Researcher: The target is a polyketide synthase subunit from Burkholderia gladioli, possibly just one domain of it.

Target sequence: MMQTTLAAVQPDTEKALEIQNWMIAYLVKQSGIDYAEINLDKEFIDYGFDSAAALRMVGDLEDYLERKLSPSLPYEYPTVAQLSRALAVGR

Starting nanobody sequence: DVQLQASGGGSVQAGGSLRLSCVASQNISDFHTLGWYRQVPGSQRERVALIIGIIISYAGSVEGRFTISRDNAKNSIYLQMNNLKPEDSAVYYCRAKRKREYWGQGTQVTVSS

The two are predicted to dock like this:
């Protein structure tokens, strides 16, 4: 089992952790990123995401969360940690 | 429905170790969320350690001292507790969740100075 822990951070809410788990699985499945390369504080651009990939991820997040999301979110919150926390509180 | 049986609690001096076990009556491989929580009288139950899919998260007060694990073959969830402190004294509850959540009955941990 891969263990992912945020360095120098407070514990996330259960909802944020659920979204983090989804996003890690998404990065692995959809973008071919090795689990070992996952870092919750690494920016999406550093995984090779372009604008199309970011927009596609927002759409897939909308389906997962069953709500509408601003397409600007991955730019406001450019890491798994930041975005999952924002989504957990309703952004 | 699903029964979770928690055990392994007891009394220990500060600095000691305990290993908690939680055995499920059904296969736990399809439970996406497994965890340990603790509660002292008069307070809310607080999260101690959590497995969600591939993510493991600890409360800051226990990180580096406690380790959560699972053994699907034994339908079991564990909490290894090292370097115990008096403030770790509580009733510890295991939790397993898929659509519904299920809780164990609790096991008392008492750490004396």
């Amino acid at each position: 089992m891969m263990q992912t822990t945020l360095a120098a951070v407070q514990p996330d809410t259960e909802k944020a952790l659920e979204i983090q788990n989804w996003m890690i699985a998404y990065l692995v499945k959809q973008s071919g990123i090795d689990y070992a390369e996952i870092n919750l504080d690494k920016e999406f651009i550093d995984y090779g995401f372009d604008s199309a990939a970011a927009l596609r991820m927002v759409g897939d997040l909308e389906d997962y969360l069953e709500r509408k999301l601003s397409p600007s979110l991955p730019y406001e919150y450019p890491t798994v940690a930041q975005l999952s926390r924002a989504l957990a509180v309703g952004r | 429905d699903v029964q979770l049986q928690a055990s392994g609690g007891g009394s220990v001096q500060a600095g000691g170790s305990l290993r908690l076990s939680c055995v499920a009556s059904q296969n736990i491989s399809d439970f996406h969320t497994l965890g340990w929580y603790r509660q002292v009288p008069g307070s809310q139950r607080e999260r101690v350690a959590l497995i969600i899919g591939i993510i493991i998260s600890y409360a800051g007060s226990v990180e580096g001292r406690f380790t959560i694990s699972r053994d699907n073959a034994k339908n079991s969830i564990y909490l290894q507790m090292n370097n115990l402190k008096p403030e770790d004294s509580a009733v510890y509850y295991c939790r397993a969740k898929r659509k519904r959540e299920y809780w164990g009955q609790g096991t008392q941990v008492t750490v004396s100075s």

Modeller: All structures and outcomes here are model predictions, untested by experiment.

Researcher: Numbering sequentially along each chain, the first candidate changes the binder with Leu50→Asn in CDR2 and Arg95→Ala in CDR3. Leu50 packs against the target's helical Glu14, and Arg95 forms a salt bridge with it. Is the predicted association weaker or stronger?

Modeller: Far weaker, with no reliable binding arrangement predicted. Losing nonpolar packing and charge pairing at the same glutamate is a likely cause. The starting nanobody remains the working design.

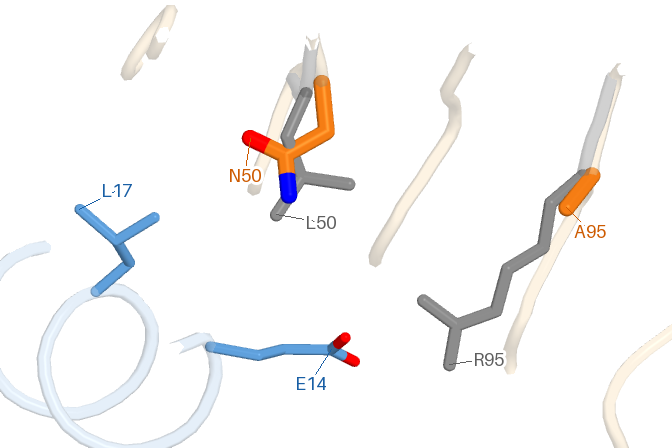
Leu50→Asn and Arg95→Ala overlaid on the earlier pose near target Glu14 and Leu17, with old side chains gray, new ones orange and target residues blue. These views use one predicted model apiece and draw its polar contacts as dashes; the discussion ignores those that don't recur across predictions.

Researcher: Take Ile51→Met and Ile54→Phe in CDR2. Ile51 has no steady contact. Ile54 packs against target Ile24 and Tyr35, and its backbone hydrogen-bonds to Asn21. How does predicted binding compare?

Modeller: It is better, and this becomes the working design. Phe54 keeps those contacts, reaches target Ala25 and gains backbone pairing with Met2. Met51 only grazes target Met1. The broad ring may cover the nonpolar patch better, though neither change is isolated.

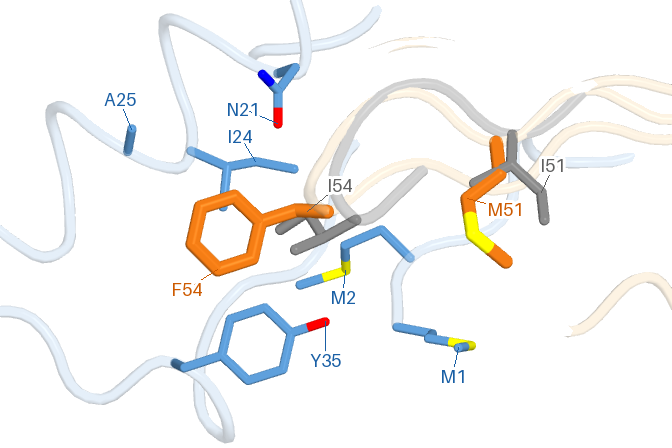
Ile54→Phe and Ile51→Met with target Met1, Met2, Asn21, Ile24, Ala25 and Tyr35.

Researcher: Consider Ser29→Asp in CDR1, where there is no steady contact, and Ser57→Ala in CDR2, where serine touches target Leu17. True or false: predicted binding stays about equal?

Modeller: False; it is predicted to be worse, so neither is kept. Asp29 finds no partner. Ala57 packs against target Thr4 and Leu6, and binder Tyr58 pairs with their backbone, but binder Ile52 loses target Asn21 and Ile55 loses Leu17. Those losses on the helix may outweigh the gains.

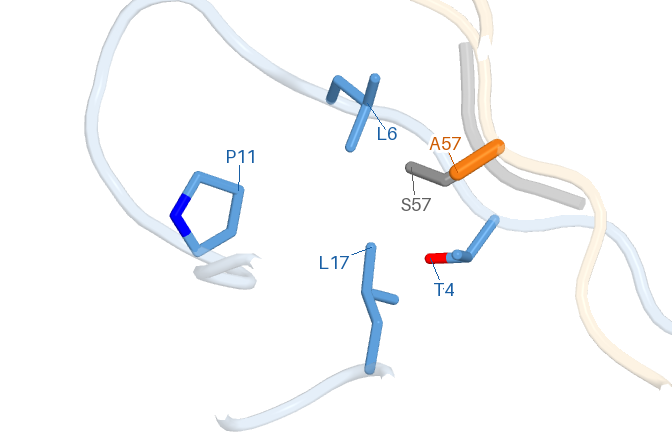
Ser57→Ala with target Thr4, Leu6, Pro11 and Leu17.

Researcher: In CDR2, Leu50 rests against target Glu14 and Gly53 just brushes Asn21. Do Leu50→Phe and Gly53→Lys strengthen the predicted hold?

Modeller: No, it gets much weaker, and both are dropped. The model cannot place the binder with confidence. Both changes add bulk, so crowding against the helix is plausible.

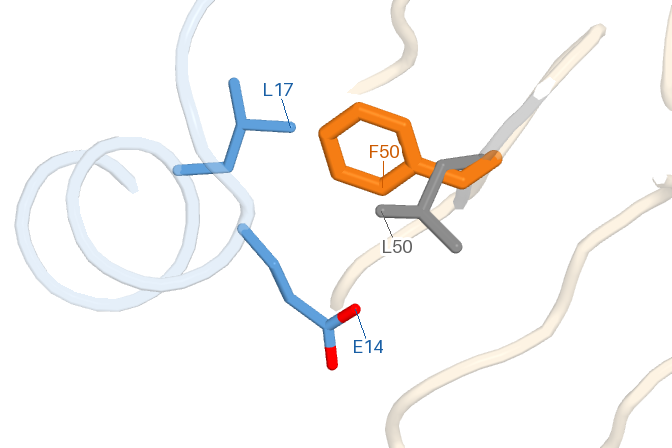
Leu50→Phe overlaid on the earlier pose near target Glu14 and Leu17.

Researcher: Leu50→Gly removes the side chain beside target Glu14, while Phe54→Trp enlarges the ring against Ile24, Ala25 and Tyr35. Do they weaken predicted binding?

Modeller: Yes, greatly, so the working design stands. No dependable complex emerges. Glycine may leave a gap and loosen the backbone, while tryptophan may overfill its patch.

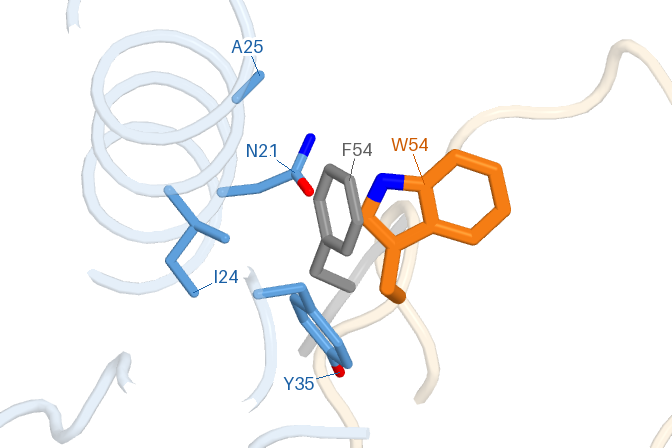
Phe54→Trp overlaid on the earlier pose near target Asn21, Ile24, Ala25 and Tyr35.

Researcher: Now Phe54→Met, at that same patch, with Ile56→Thr. Ile56 packs against target Met1, and both binder residues pair with the backbone of Met2. Is the predicted association weakened or strengthened?

Modeller: Weakened, and neither is kept. Met54 retains the nonpolar packing but loses the Met2 pairing, and the more polar Thr56 has no steady contact. CDR2 seems to let go of the target's N-terminal strand.

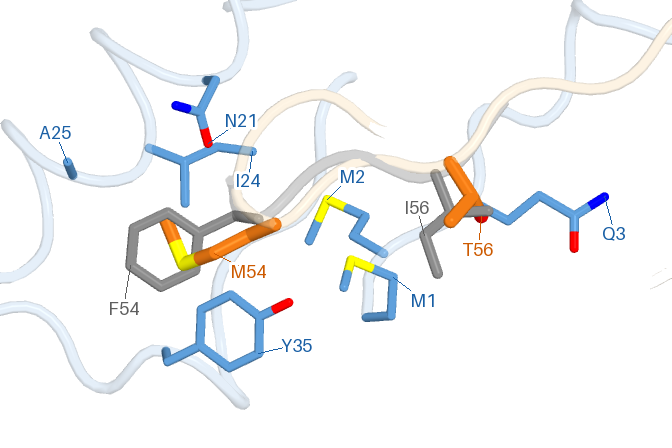
Phe54→Met and Ile56→Thr with target Met1, Met2, Gln3, Asn21, Ile24, Ala25 and Tyr35.

Researcher: Leu50 touches target Glu14, and Ser57 touches Leu17. Following Leu50→Val and Ser57→Val, how does predicted binding compare?

Modeller: It is much worse, with no convincing placement, so both are set aside. Valine branches close to the backbone, so it may lack leucine's reach at 50 or crowd position 57.

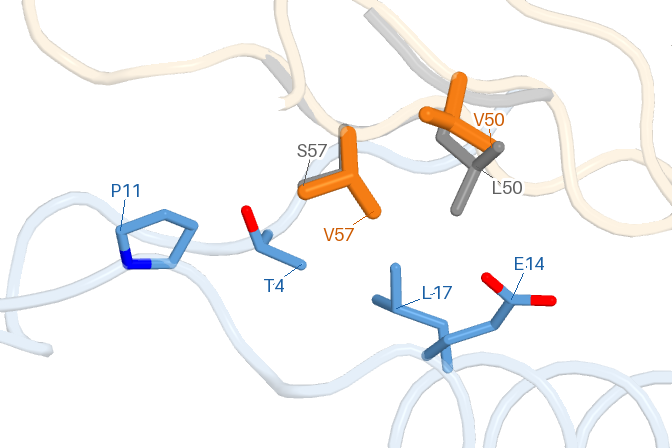
Ser57→Val and Leu50→Val overlaid on the earlier pose near target Thr4, Pro11, Glu14 and Leu17.

Researcher: Take Thr33→Val in CDR1 with Ser57→Ala. Thr33 grazes target Glu14, and Ser57 lies against Leu17. True or false: the candidate and the working design are predicted to bind about equally?

Modeller: False; the candidate is predicted to bind better and becomes the working design. The binder shifts, bringing Val33 against target Glu18 and Ala57 against Thr4 and Leu6. Binder His32 gains a hydrogen bond to target Asn21 and packs against it and Trp22. Binder Arg47, in the framework, loses its bond to target Asp12, and Ile52 leaves Glu18 and Asn21.

Replacing hydroxyls with nonpolar groups may favor this seating. Ala57 also appears in the unsuccessful pairing with Asp29, so its partner change matters.

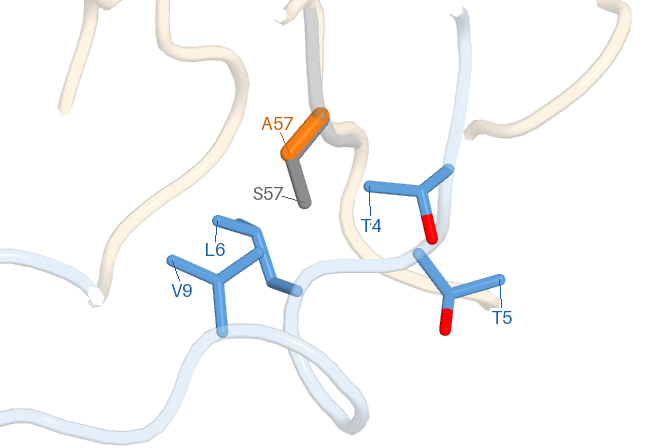
Ser57→Ala with target Thr4, Thr5, Leu6 and Val9, the old binder overlaid on the new pose.

Researcher: Phe54 now packs against target Tyr35 and pairs with Met2, while Ala57 sits against Thr4 and Leu6. Do Phe54→Ile and Ala57→Thr strengthen the predicted hold?

Modeller: No, it weakens sharply, and both are discarded. The binder's position becomes uncertain. Losing the ring may cost packing, and threonine may be too bulky beside the target's strand.

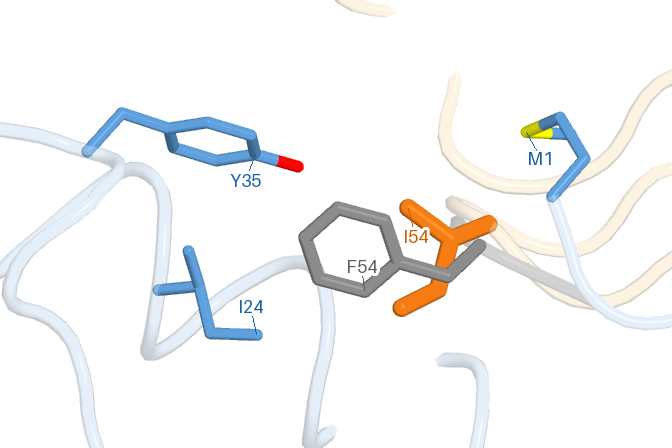
Phe54→Ile overlaid on the earlier pose near target Met1, Ile24 and Tyr35.

Researcher: Gly53 lightly touches target Met1 and Asn21, and Ile55 packs against Met2 and Leu17. Do Gly53→Leu and Ile55→Val weaken predicted binding?

Modeller: Yes, severely, and neither stays. No trustworthy arrangement is found. The CDR2 turn may need glycine's flexibility, and the shorter valine may bridge the target's strand and helix less well.

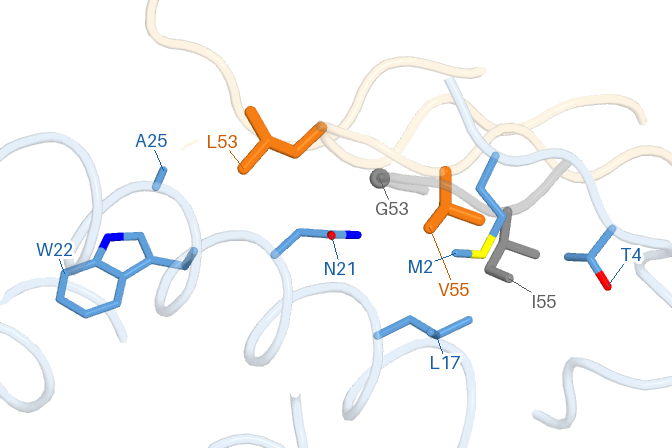
Ile55→Val and Gly53→Leu with target Met2, Thr4, Leu17, Asn21, Trp22 and Ala25.

Researcher: Consider Phe54→Leu, beside target Tyr35 and Met2, with Ala59→Lys, where CDR2 just brushes Leu6. Is the predicted association weaker or stronger?

Modeller: Much weaker, so the working design is unchanged. Leu54 keeps those contacts and adds target Met1, Lys59 still only grazes Leu6, and binder Glu63 gains a hydrogen bond to target Gln3. The contacts don't explain the drop.

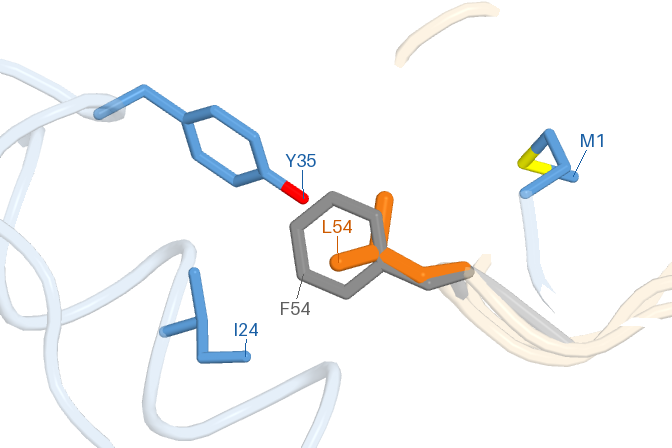
Phe54→Leu with target Met1, Ile24 and Tyr35.

Researcher: Gly53→Pro and Phe54→Ser alter the turn that skims target Met1 and Asn21 and meets Met2 and Tyr35. How does predicted binding compare?

Modeller: It is far worse, and both are dropped. The model settles on no clear complex. Proline restricts the backbone and serine offers little nonpolar surface, so either could unseat the turn.

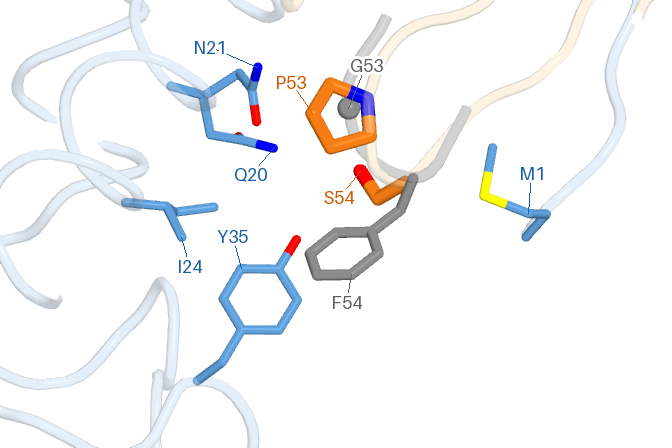
Phe54→Ser and Gly53→Pro overlaid on the earlier pose near target Met1, Gln20, Asn21, Ile24 and Tyr35.

Researcher: Take Leu50→Phe with Arg98→Lys in CDR3. Leu50 now packs against target Leu6, and Arg98's backbone hydrogen-bonds to Tyr64. True or false: predicted binding is about equal?

Modeller: False; it is predicted to be far worse, and neither is kept. The binder docks differently, with Phe50 against target Tyr64 and Lys98 lacking a steady partner. The ring may not fit where leucine sits.

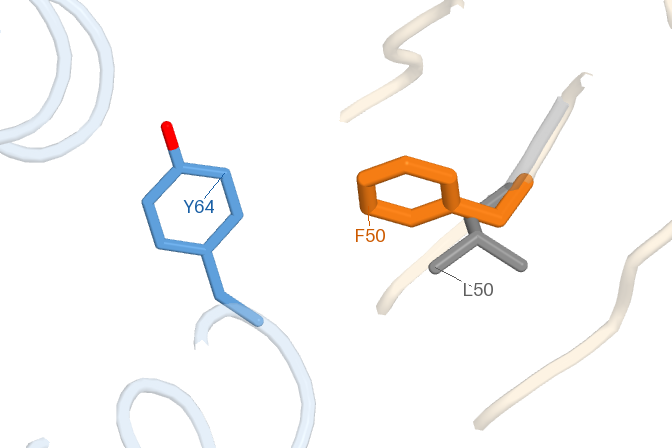
Leu50→Phe with target Tyr64, the old binder overlaid on the new pose.

Researcher: Tyr58 in CDR2 packs against target Gln3 and pairs with the backbone of Thr4 and Leu6. Arg100 in CDR3 forms a salt bridge with target Glu66. Do Tyr58→Phe and Arg100→Asn strengthen the predicted hold?

Modeller: No, it becomes much weaker, so both are rejected. Neither new residue makes steady contact, and binder His32 loses target Asn21 and Trp22, although Phe54 regains Asn21 and Ile24. Neutral asparagine cannot replace the salt bridge, which may let the binder slip, but the lost hydroxyl could also matter.

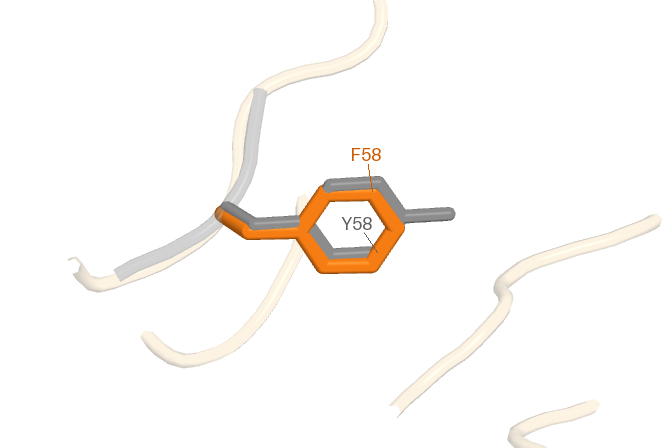
Tyr58→Phe, the old binder overlaid on the new pose, with no target residue close enough to draw.

Researcher: Ile52 in CDR2 packs against target Glu14 and Leu17, and Gly53 skims Met1 and Asn21. Do Ile52→Leu and Gly53→Asn weaken predicted binding?

Modeller: Yes, by a wide margin, and neither carries forward. Leu52 packs against target Leu17 and Asn21, and the backbones of binder Asn53 and Phe54 hydrogen-bond to Asn21. Binder His32 loses Asn21 and Trp22, so CDR2 may be displacing a more useful CDR1 contact.

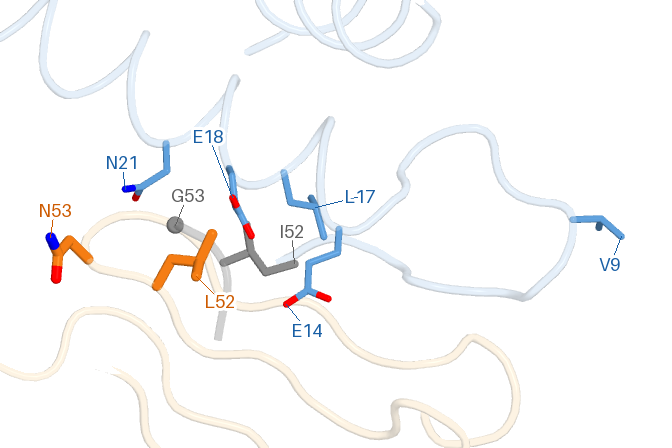
Ile52→Leu and Gly53→Asn with target Val9, Glu14, Leu17, Glu18 and Asn21.

Researcher: Met51 grazes target Met1, and Arg98's backbone bonds to Tyr64. Do Met51→Ile and Arg98→Ala weaken or strengthen the predicted association?

Modeller: They strengthen it, and both are kept. Ile51 still only brushes Met1, and Ala98 preserves the Tyr64 bond, which needs no long side chain. Binder His32 now bonds to target Asn21 through its backbone, and Ile52 loses Glu14. These small shifts don't clearly explain the gain.

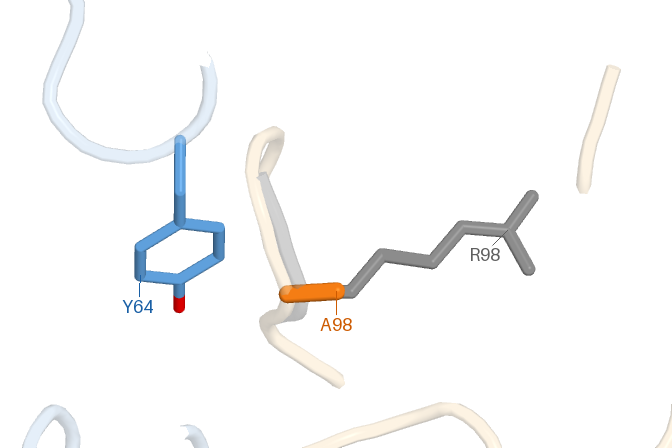
Arg98→Ala with target Tyr64.

Researcher: Which design is best overall?

Modeller: That one, predicted to bind far better than the start, with a confidently modelled interface. It carries Thr33→Val, Ile54→Phe, Ser57→Ala and Arg98→Ala, with the original Ile51 restored.

Final sequence: DVQLQASGGGSVQAGGSLRLSCVASQNISDFHVLGWYRQVPGSQRERVALIIGFIIAYAGSVEGRFTISRDNAKNSIYLQMNNLKPEDSAVYYCRAKAKREYWGQGTQVTVSS

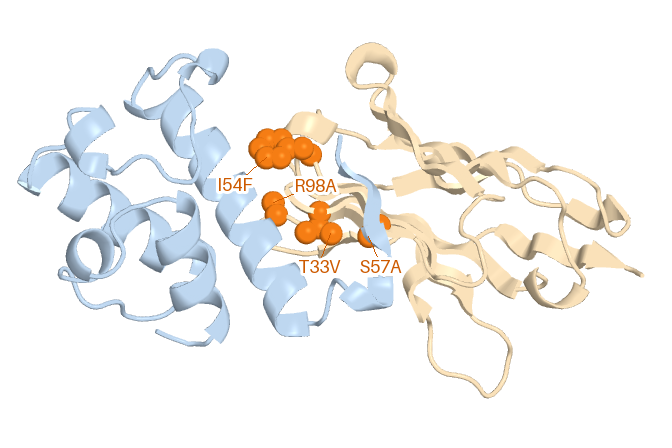
The final complex, with the target pale blue, the binder pale orange and side chains that differ from the start as orange spheres.

Researcher: What does this target want from a binder?

Modeller: The predictions favor a largely nonpolar CDR2 running alongside the target's N-terminus, with binder Phe54, Ile56 and Tyr58 pairing with the backbone from Met2 to Leu6. They favor an aromatic Phe54, finally against target Leu40, a small Ala57 and a medium-sized Leu50 against Leu6, and branched Ile52 and Ile55 against Leu17. In CDR1, Val33 packs against target Glu18, and His32 against Asn21, Trp22 and Tyr64.

Positive side chains meet the target's acidic ones: binder Arg47 and Arg95 pair with Glu14, Lys97 with Glu18, Lys99 with Asp63 and Glu66, and Arg100 with Glu66. Alanine suffices at binder position 98, where the backbone makes the bond.

The predictions disfavor replacing binder Leu50, Gly53 or Phe54, putting a branched side chain at 57, or removing the charge at 95 or 100. Because every change comes paired with another, these are patterns, and no single residue's effect is established.